The starting design is a 232-residue antibody Fv with no confidently modelled position on its target, a PqqD family peptide modification chaperone from Lactobacillales. All structures and binding changes described here are computational predictions, not experimental observations.

Target: MNLKIYVKDINVRVRKFRDDYYLLANGKTYLLNYLGAVVLKYINTDIDIKDLVFKIKSVFSEQSEETIESDIQAFITFLLDEEVIIEDE

Starting design: VH: QVQLVQSGAEVKKPGASVKVSCKASGYTFTDYDINWMRQAPGQGLEWMGWIDAEDGDTTYADKFQGRVTFTLDTSISTAYMELSRLRSDDTAVYYCARDNRYSLSALDYWGQGTLVTVSS VL: DVVMTQSPLSLPVTLGQPASISCRSSQSYFQPFFMVVLHWYLQKPGQSPQLLIYLVSNRASGVPDRFSGSGSGTDFTLKISRVEAEDVGVYYCMQGFGGPFTFGQGTKLEIK

Structure prediction before any mutation:
């Protein structure tokens, strides 16, 4: 799966304040951890999910690549369900 | 020292409105959001909503939408909560508390509370 | 809205003994890329609530290290390793994931 197929909705903003990252979308506010901000940054870029898993594993070596990939897929599903991102044809 | 000092107790009749003030000191007022909670006698805490102290943007809990209004006077570092069309079950202690505008981290300082009694 | 369910609602404890308070959410916070916005407050008799633990496991300034928080998913726990007389009051968990903040119903801790 390549993340270039997903696009952030027009009402979505990601803001940094000190060391925290905020996702502001559709009247809701979510507090992202660093890795959540990283994954969201790569939305709509030419990166395959397995390459993103590799980047994330270099920071969090305690998790398996399978766990990290599953977590990224669940996060993307959540973002789609909340209409934070949409699939671009 | 961070302090939030609230206005005094109020007694109201059903159908009236009440406006509670929350004066902040000891920090830069516009760096933190103000949250409002209430606690009915012998009951737990209930979140009513919050106001962004920098731009005045508000979020109200669904239960209070249409009856509550949060406002600010930044020149005196004061937040206000106005609750309209009061009912007897609005009798509670009302609290303001500080939160970081962007972190949603925690309500680290609370006002002393304002008892609002609604009785016929 | 996310419902937070605390147990027990009443917790009598012998001075110097450990105590544990449970908080369960109606929705999972398993999303590994979000911070888990789960806080604990203590309301001592006649006082305003005070922050004890923020973001699951971080002690607020001035909170003794006998207080600890843990949990993930739907299940969160506040522990007191040795209860002191000053720990009497009502303990509340609070959550703020993606929507309105909601409190648990409170756990009244008493010395028996």
């Amino acid at each position: 799966m390549n993340l270039k197929i997903y696009v952030k909705d027009i009402n979505v903003r990601v803001r940094k304040f000190r060391d925290d990252y905020y996702l502001l979308a559709n009247g809701k506010t979510y507090l992202l951890n660093y890795l959540g901000a990283v994954v969201l940054k790569y939305i709509n870029t030419d990166i395959d999910i397995k390459d993103l898993v590799f980047k994330i594993k270099s920071v969090f070596s305690e998790q398996s690549e399978e766990t990290i990939e599953s977590d990224i897929q669940a996060f993307i599903t959540f973002l789609l369900d909340e209409e934070v991102i949409i699939e671009d044809e | 020292q961070v302090q939030l000092v609230q206005s005094g107790a109020e007694v109201k009749k059903p159908g009236a409105s009440v406006k509670v003030s929350c004066k902040a000191s000891g920090y830069t007022f516009t760096d933190y959001d103000i949250n409002w909670m209430r606690q009915a006698p012998g009951q737990g805490l209930e979140w009513m909503g919050w106001i962004d102290a920098e731009d005045g943007d508000t979020t109200y809990a669904d239960k209070f939408q249409g009856r509550v209004t949060f406002t600010l006077d930044t020149s005196i570092s004061t937040a206000y909560m106005e609750l309209s069309r009061l009912r007897s079950d609005d009798t509670a202690v009302y609290y303001c508390a500080r939160d970081n505008r962007y972190s949603l981290s925690a309500l680290d300082y609370w006002g002393q509370g304002t008892l609002v009694t609604v009785s016929s | 809205d996310v419902v937070m369910t605390q147990s027990p609602l009443s917790l009598p404890v012998t001075l110097g003994q450990p105590a544990s308070i449970s908080c369960r959410s109606s929705q999972s916070y398993f999303q590994p890329f979000f911070m888990v916005v789960l806080h604990w407050y203590l309301q001592k008799p006649g006082q305003s609530p005070q922050l004890l633990i923020y973001l699951v496991s971080n002690r607020a300034s001035g909170v003794p290290d006998r207080f600890s928080g843990s949990g993930s998913g739907t299940d969160f726990t506040l522990k007191i390793s040795r209860v002191e007389a000053e720990d009497v009051g009502v303990y509340y968990c609070m959550q703020g994931f993606g929507g309105p903040f909601t409190f648990g119903q409170g756990t009244k801790l008493e010395i028996k």

Numbering is sequential along each chain. Binder residues are marked VH or VL, and all others belong to the target. Each mutant is built on, and compared with, the best design so far, called the incumbent.

## Mutant 1

VH p.Ser103Arg and VL p.Phe33Thr/p.Phe34His alter CDR-H3 and CDR-L1, whose contacts are undefined. With these substitutions, the modelled complex seems more loosely bound. The Fv remains unplaced, so contacts offer no explanation.

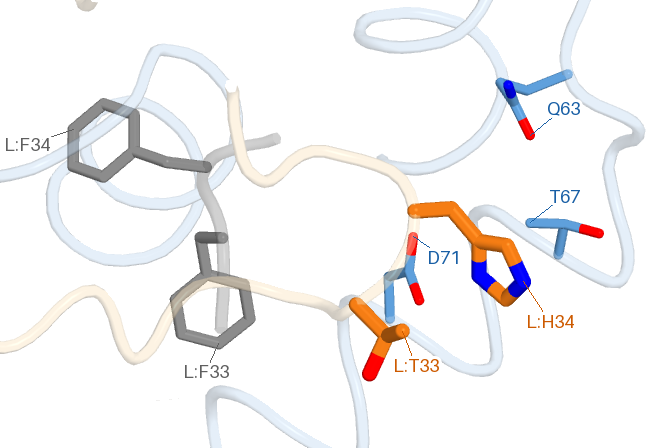
VL p.Phe33Thr/p.Phe34His with target Gln63, Thr67 and Asp71, the old binder overlaid on the new pose (old side chains gray, new orange, target blue). Each close-up shows one of several predicted models, with close polar atoms joined by dashes; the text follows the consensus of the predictions, so the two can differ.

## Mutant 2

VH p.Ser103Pro with VL p.Gln31Tyr/p.Pro32Lys/p.Met35Glu yields a binder predicted to grip the target about as firmly as the incumbent. Its placement is still uncertain, and the starting design stays.

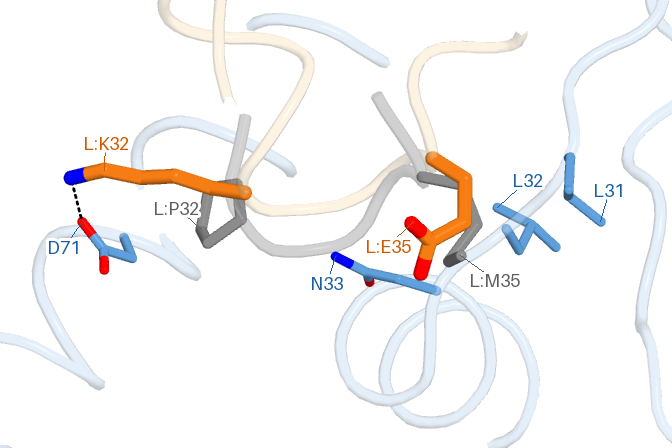
VL p.Pro32Lys/p.Met35Glu with target Leu31, Leu32, Asn33 and Asp71.

## Mutant 3

VH p.Tyr102Phe/p.Ala106Ser with VL p.Gln31Ser/p.Met35Gln is expected to be detrimental to binding. No reliable interface emerges to suggest why.

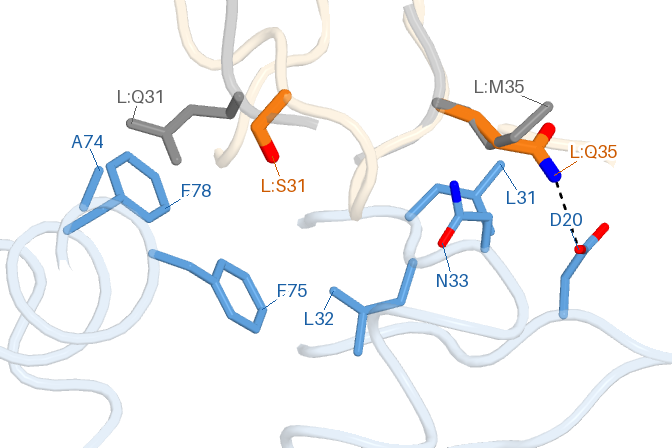
VL p.Gln31Ser/p.Met35Gln with target Asp20, Asn33, Phe75 and Phe78.

## Mutant 4

VH p.Ser103Pro and VL p.Phe30Leu/p.Pro32Leu/p.Met35Gln alter the same loops. This binder is predicted to bind far more tightly and becomes the incumbent.

A defined interface appears. VL Gln35 hydrogen-bonds to Asp20 and the backbone of target Leu32, and pairs backbones with Leu31. VL Leu30 rests against Ala74, Phe75 and Phe78, while VL Leu32 meets Leu35 and Asp71 and makes a backbone hydrogen bond to Asn33. VH Pro103 grazes Tyr22.

The leucines plausibly suit the largely nonpolar helical surface, and glutamine offers an amide that methionine lacks. VH Pro103 and VL Gln35 each appear earlier without gain, so no single substitution earns the credit.

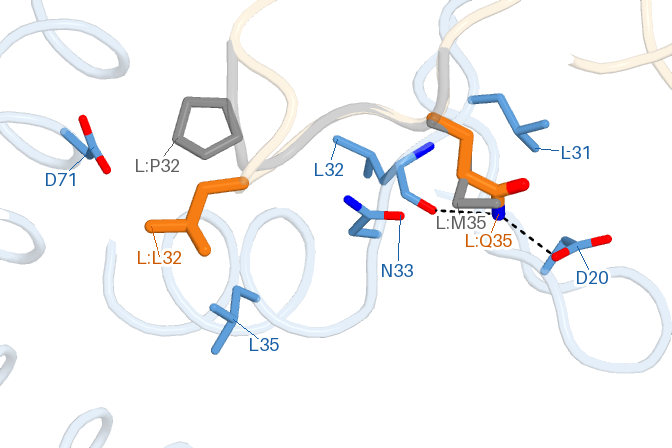
VL p.Pro32Leu/p.Met35Gln with target Asp20, Leu31, Asn33 and Asp71.

## Mutant 5

VH p.Tyr102Leu accompanies VL p.Leu32Tyr/p.Phe34Ile/p.Val37Met. In the incumbent, VH Tyr102 lies against Phe17 and Tyr22, VL Phe34 sits among target Tyr30, Leu32, Phe75 and Phe78, and VL Val37 brushes Leu31. Put simply, the mutant is predicted to stick far less tightly. Its position becomes uncertain, possibly through lost aromatic packing.

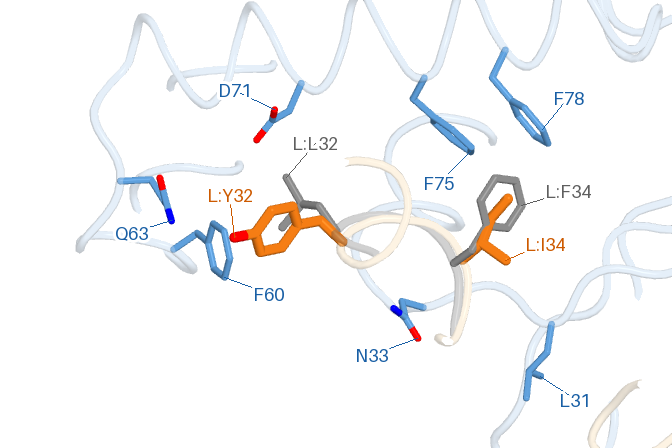
VL p.Leu32Tyr/p.Phe34Ile with target Asn33, Asp71, Phe75 and Phe78.

## Mutant 6

VH p.Tyr102Phe/p.Leu104Lys and VL p.Leu32Pro/p.Val37Ser revisit three of those positions and add VH Leu104, which touches Thr29. With them, the computed complex seems far more loosely bound. No dependable arrangement remains, perhaps because polar groups replace nonpolar contacts or proline constrains CDR-L1.

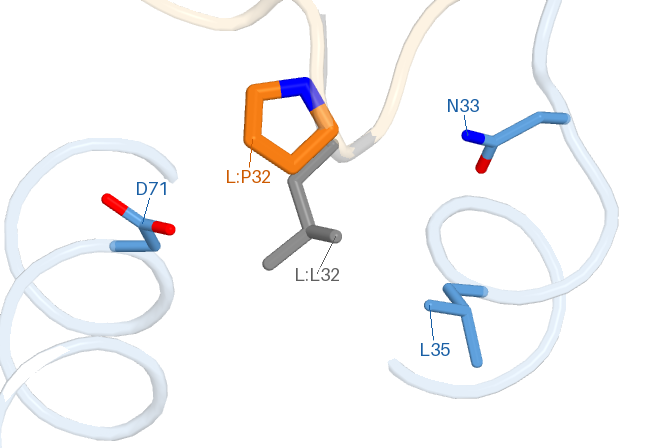
VL p.Leu32Pro with target Asn33, Leu35 and Asp71.

## Mutant 7

The substitutions are VL p.Phe33Trp/p.Phe34Tyr/p.Gln35Asp/p.Gly98Glu. VL Phe33 nestles among Leu35, Gly36, Val39, Asp71, Ile72 and Phe75, while VL Gly98 skims Lys28, Thr29 and Tyr30. The set yields a binder expected to grip far less firmly. Its placement is unresolved; larger rings may crowd the site, and VL Asp35 may repel Asp20.

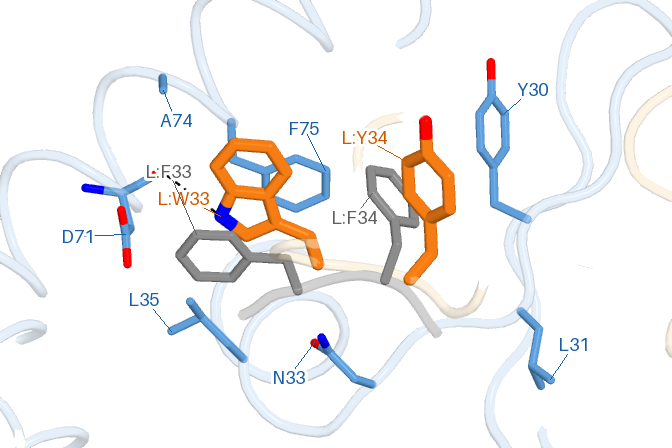
VL p.Phe33Trp/p.Phe34Tyr with target Tyr30, Leu35, Asp71 and Phe75.

## Mutant 8

VH p.Leu104Val and VL p.Phe34Ser/p.Val37Asn/p.Gly98Leu change residues along the target's Lys28–Leu31 strand. They are predicted to be strongly detrimental to binding. The defined interface disappears, with the lost ring at VL 34 and added bulk at VL 98 as possible causes.

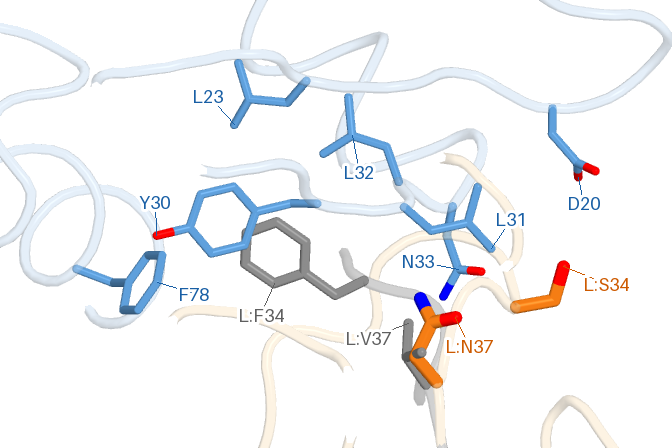
VL p.Phe34Ser/p.Val37Asn overlaid on the incumbent's pose, with target Tyr30, Leu31, Leu32 and Phe78.

## Mutant 9

VH p.Leu104Lys and VL p.Phe34Leu/p.Leu55Phe replace residues touching Thr29, the aromatic patch around Phe75, and Leu31, respectively. This binder is computed to bind more loosely.

VH Lys104 finds no stable partner, while VL Phe55 still touches Leu31. VL Leu34 gains a backbone hydrogen bond to Asn33 but loses Tyr30, and VL Gln35 loses its bond to target Leu32. Reduced packing may explain the decline.

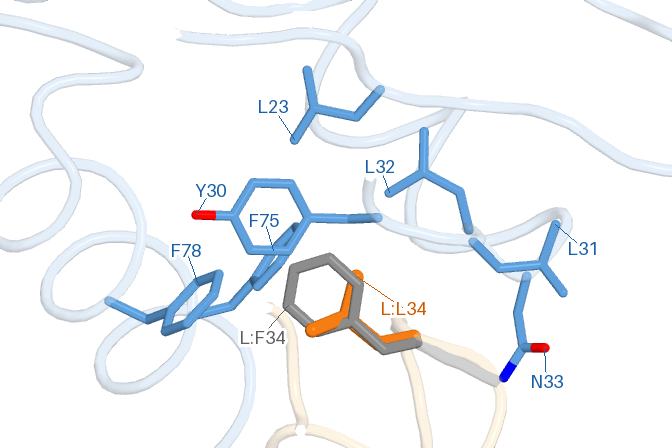
VL p.Phe34Leu with target Tyr30, Leu32, Phe75 and Phe78.

## Mutant 10

VH p.Tyr102Trp joins VL p.Gln31Ser/p.Phe33Tyr/p.Gln35Thr, whose three original VL residues all contact Asn33. In short, the mutant is expected to stick much less tightly. It cannot be placed reliably; a buried hydroxyl at VL 33 or shorter reach at VL 35 could contribute.

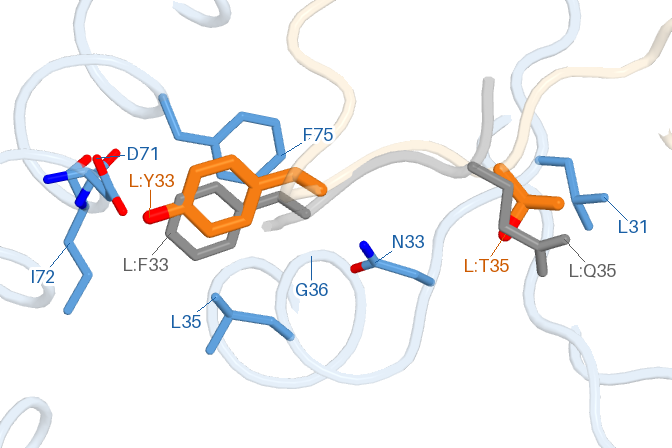
VL p.Phe33Tyr/p.Gln35Thr with target Leu31, Asn33, Ile72 and Phe75.

## Mutant 11

VL p.Phe33Glu alone replaces the ring lodged against the target's helices. With it, the modelled complex seems far more loosely bound. The Fv loses its defined position, probably because a carboxylate is costly to bury in this mostly hydrophobic pocket.

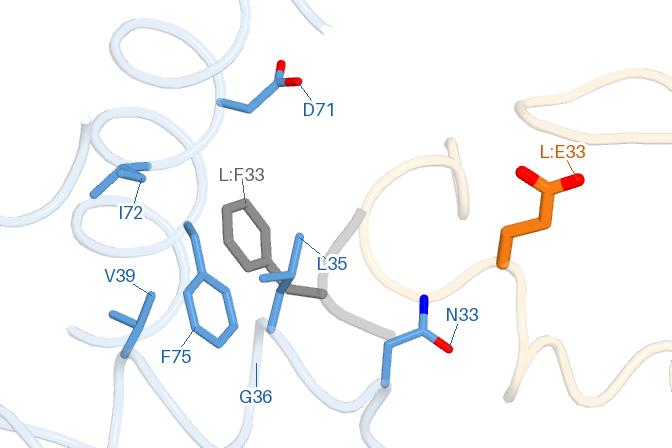
VL p.Phe33Glu overlaid on the incumbent's pose, with target Leu35, Asp71, Ile72 and Phe75.

## Mutant 12

VH p.Ala106Ser accompanies VL p.Leu32Pro/p.Gln35Met/p.Phe97Ser. VH Ala106 has no persistent contact, whereas VL Phe97 leans on Tyr30 and Phe78. The resulting binder is predicted to grip far less firmly. No clear interface survives, plausibly because two substitutions from mutant 4 are reversed and an aromatic contact is removed.

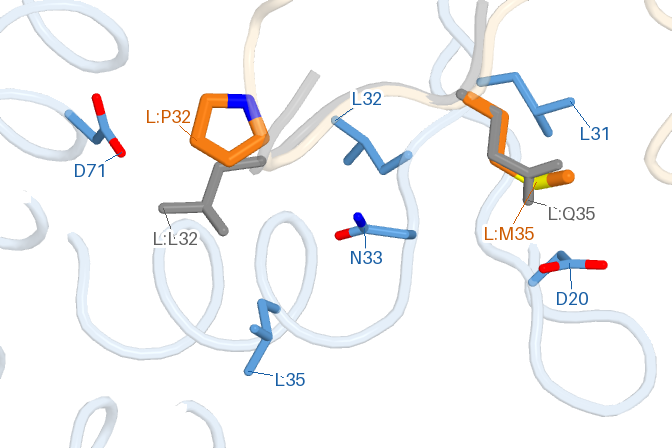
VL p.Leu32Pro/p.Gln35Met with target Asp20, Leu31, Asn33 and Asp71.

## Mutant 13

VL p.Gly98Gln adds a side chain where CDR-L3 lightly meets Lys28, Thr29 and Tyr30. It is expected to be highly detrimental to binding. Placement becomes unreliable, suggesting that a long side chain does not fit beside this strand.

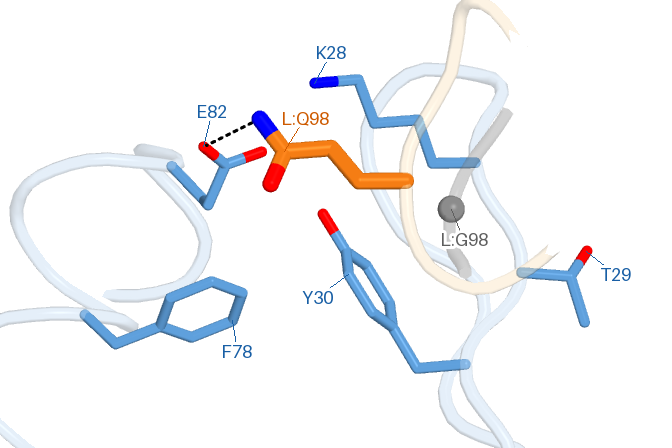
VL p.Gly98Gln with target Lys28, Thr29 and Tyr30.

## Mutant 14

VL p.Leu32Lys/p.Gln35Asp/p.Phe97Trp changes residues that contact Asp71, Asp20 and Tyr30, respectively. This binder is predicted to bind far more loosely. Its interface is undefined, leaving repulsion from Asp20 and crowding by tryptophan as conjectures.

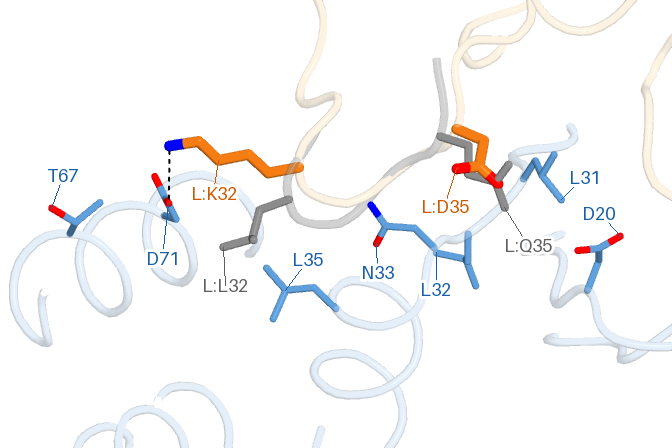
VL p.Leu32Lys/p.Gln35Asp with target Asp20, Asn33 and Asp71.

## Mutant 15

VH p.Tyr102Leu alone replaces the ring beside Phe17 and Tyr22. Put simply, it is predicted to make the binder stick less tightly. Leucine keeps both partners, so the contacts do not explain the loss, though a flat ring may match these aromatics better.

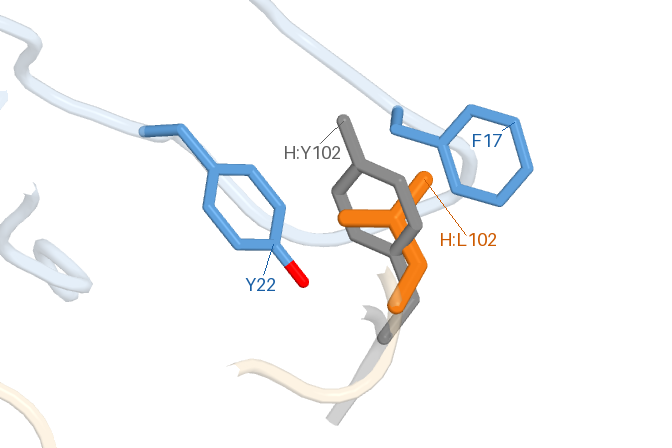
VH p.Tyr102Leu with target Phe17 and Tyr22.

## Mutant 16

VH p.Leu104Pro changes the CDR-H3 residue resting on Thr29. With it, the modelled complex seems more tightly bound, and the mutant becomes the incumbent. Proline keeps Thr29 and adds Tyr22; following VH Pro103, it may also stiffen the loop in a suitable shape.

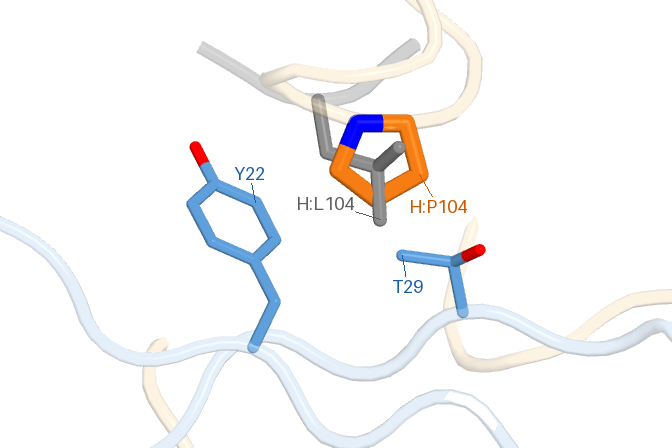
VH p.Leu104Pro with target Tyr22 and Thr29.

## Mutant 17

The substitutions are VL p.Tyr29Phe/p.Gln31Glu/p.Leu32Lys/p.Pro100Arg. VL Tyr29 and VL Pro100 lack lasting contacts, while VL Gln31 and VL Leu32 make backbone hydrogen bonds to Asn33. The set yields a binder predicted to grip more firmly, and is carried forward.

Both Asn33 bonds persist. VL Lys32 gives up Leu35 but forms a salt bridge with Asp71 and a hydrogen bond to Gln63. VL Arg100 grazes Lys28, and VL Phe29 remains without a partner. Elsewhere, VL Gly99 gains a backbone pairing with Thr29, and VL Phe33 loses Val39.

Charge complementarity is a plausible but unisolated contributor. The same lysine occurs in mutant 14, which suggests that its companions caused that decline.

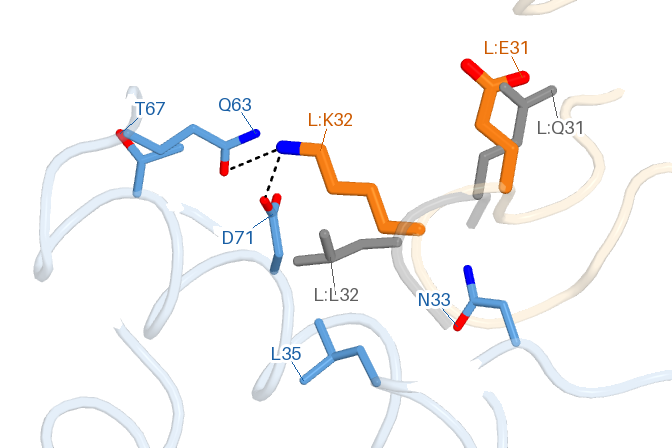
VL p.Gln31Glu/p.Leu32Lys with target Asn33, Gln63 and Asp71.

## Mutant 18

VH p.Asp99Met/p.Asn100Arg accompanies VL p.Gly98Ala. Neither VH residue consistently touches the target, while VL Gly98 now pairs backbones with Thr29. The combination is expected to benefit binding and becomes the incumbent.

VL Ala98 keeps that bond and packs against Lys28 and Tyr30, so a methyl group apparently fits where glutamine does not. The new VH residues still lack stable contacts but may help indirectly.

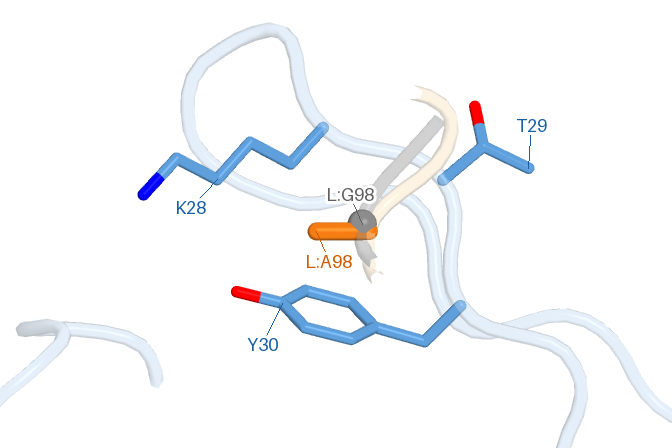
VL p.Gly98Ala with target Lys28, Thr29 and Tyr30.

## Final design and target preferences

Mutant 18 is the best design overall, accumulating the changes from mutants 4, 16, 17 and 18. Its interface is confidently modelled, and it is predicted to bind far more tightly than the start.

Final design: VH: QVQLVQSGAEVKKPGASVKVSCKASGYTFTDYDINWMRQAPGQGLEWMGWIDAEDGDTTYADKFQGRVTFTLDTSISTAYMELSRLRSDDTAVYYCARMRRYPPSALDYWGQGTLVTVSS VL: DVVMTQSPLSLPVTLGQPASISCRSSQSFLEKFFQVVLHWYLQKPGQSPQLLIYLVSNRASGVPDRFSGSGSGTDFTLKISRVEAEDVGVYYCMQGFAGRFTFGQGTKLEIK

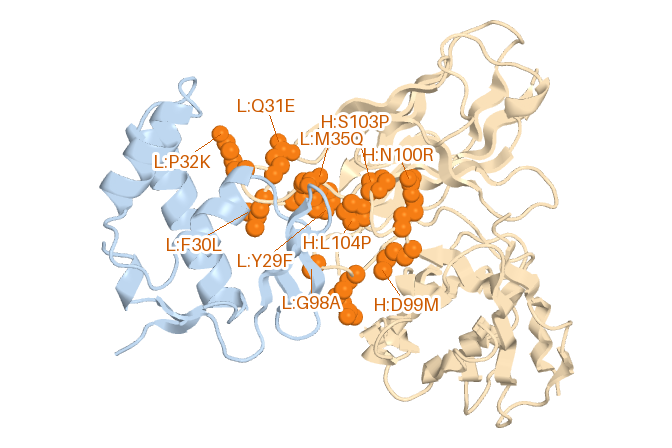
The final complex, with the target pale blue, the binder pale orange and side chains that differ from the start as orange spheres.

The predictions favor an interface centred on CDR-L1. Phenylalanine at VL 33 fills the hydrophobic helical pocket, while phenylalanines at VL 34 and VL 97 cover the patch around Tyr30 and Phe78. Glutamine at VL 35 hydrogen-bonds to Asp20, lysine at VL 32 complements Asp71, and leucine at VL 30 meets Phe78. Backbone hydrogen bonds to Thr29, Leu31 and Asn33 align the loops, with a small residue, alanine, at VL 98. In CDR-H3, the preferences are tyrosine at VH 102 against Phe17 and proline at VH 104 against Tyr22.

Predictions for single substitutions argue against an acid at VL 33, a long side chain at VL 98 and leucine at VH 102. More tentatively, since the evidence comes from combined changes, they disfavor replacing VL Phe34, VL Gln35 or VL Phe97, and placing proline at VL 32 or lysine at VH 104.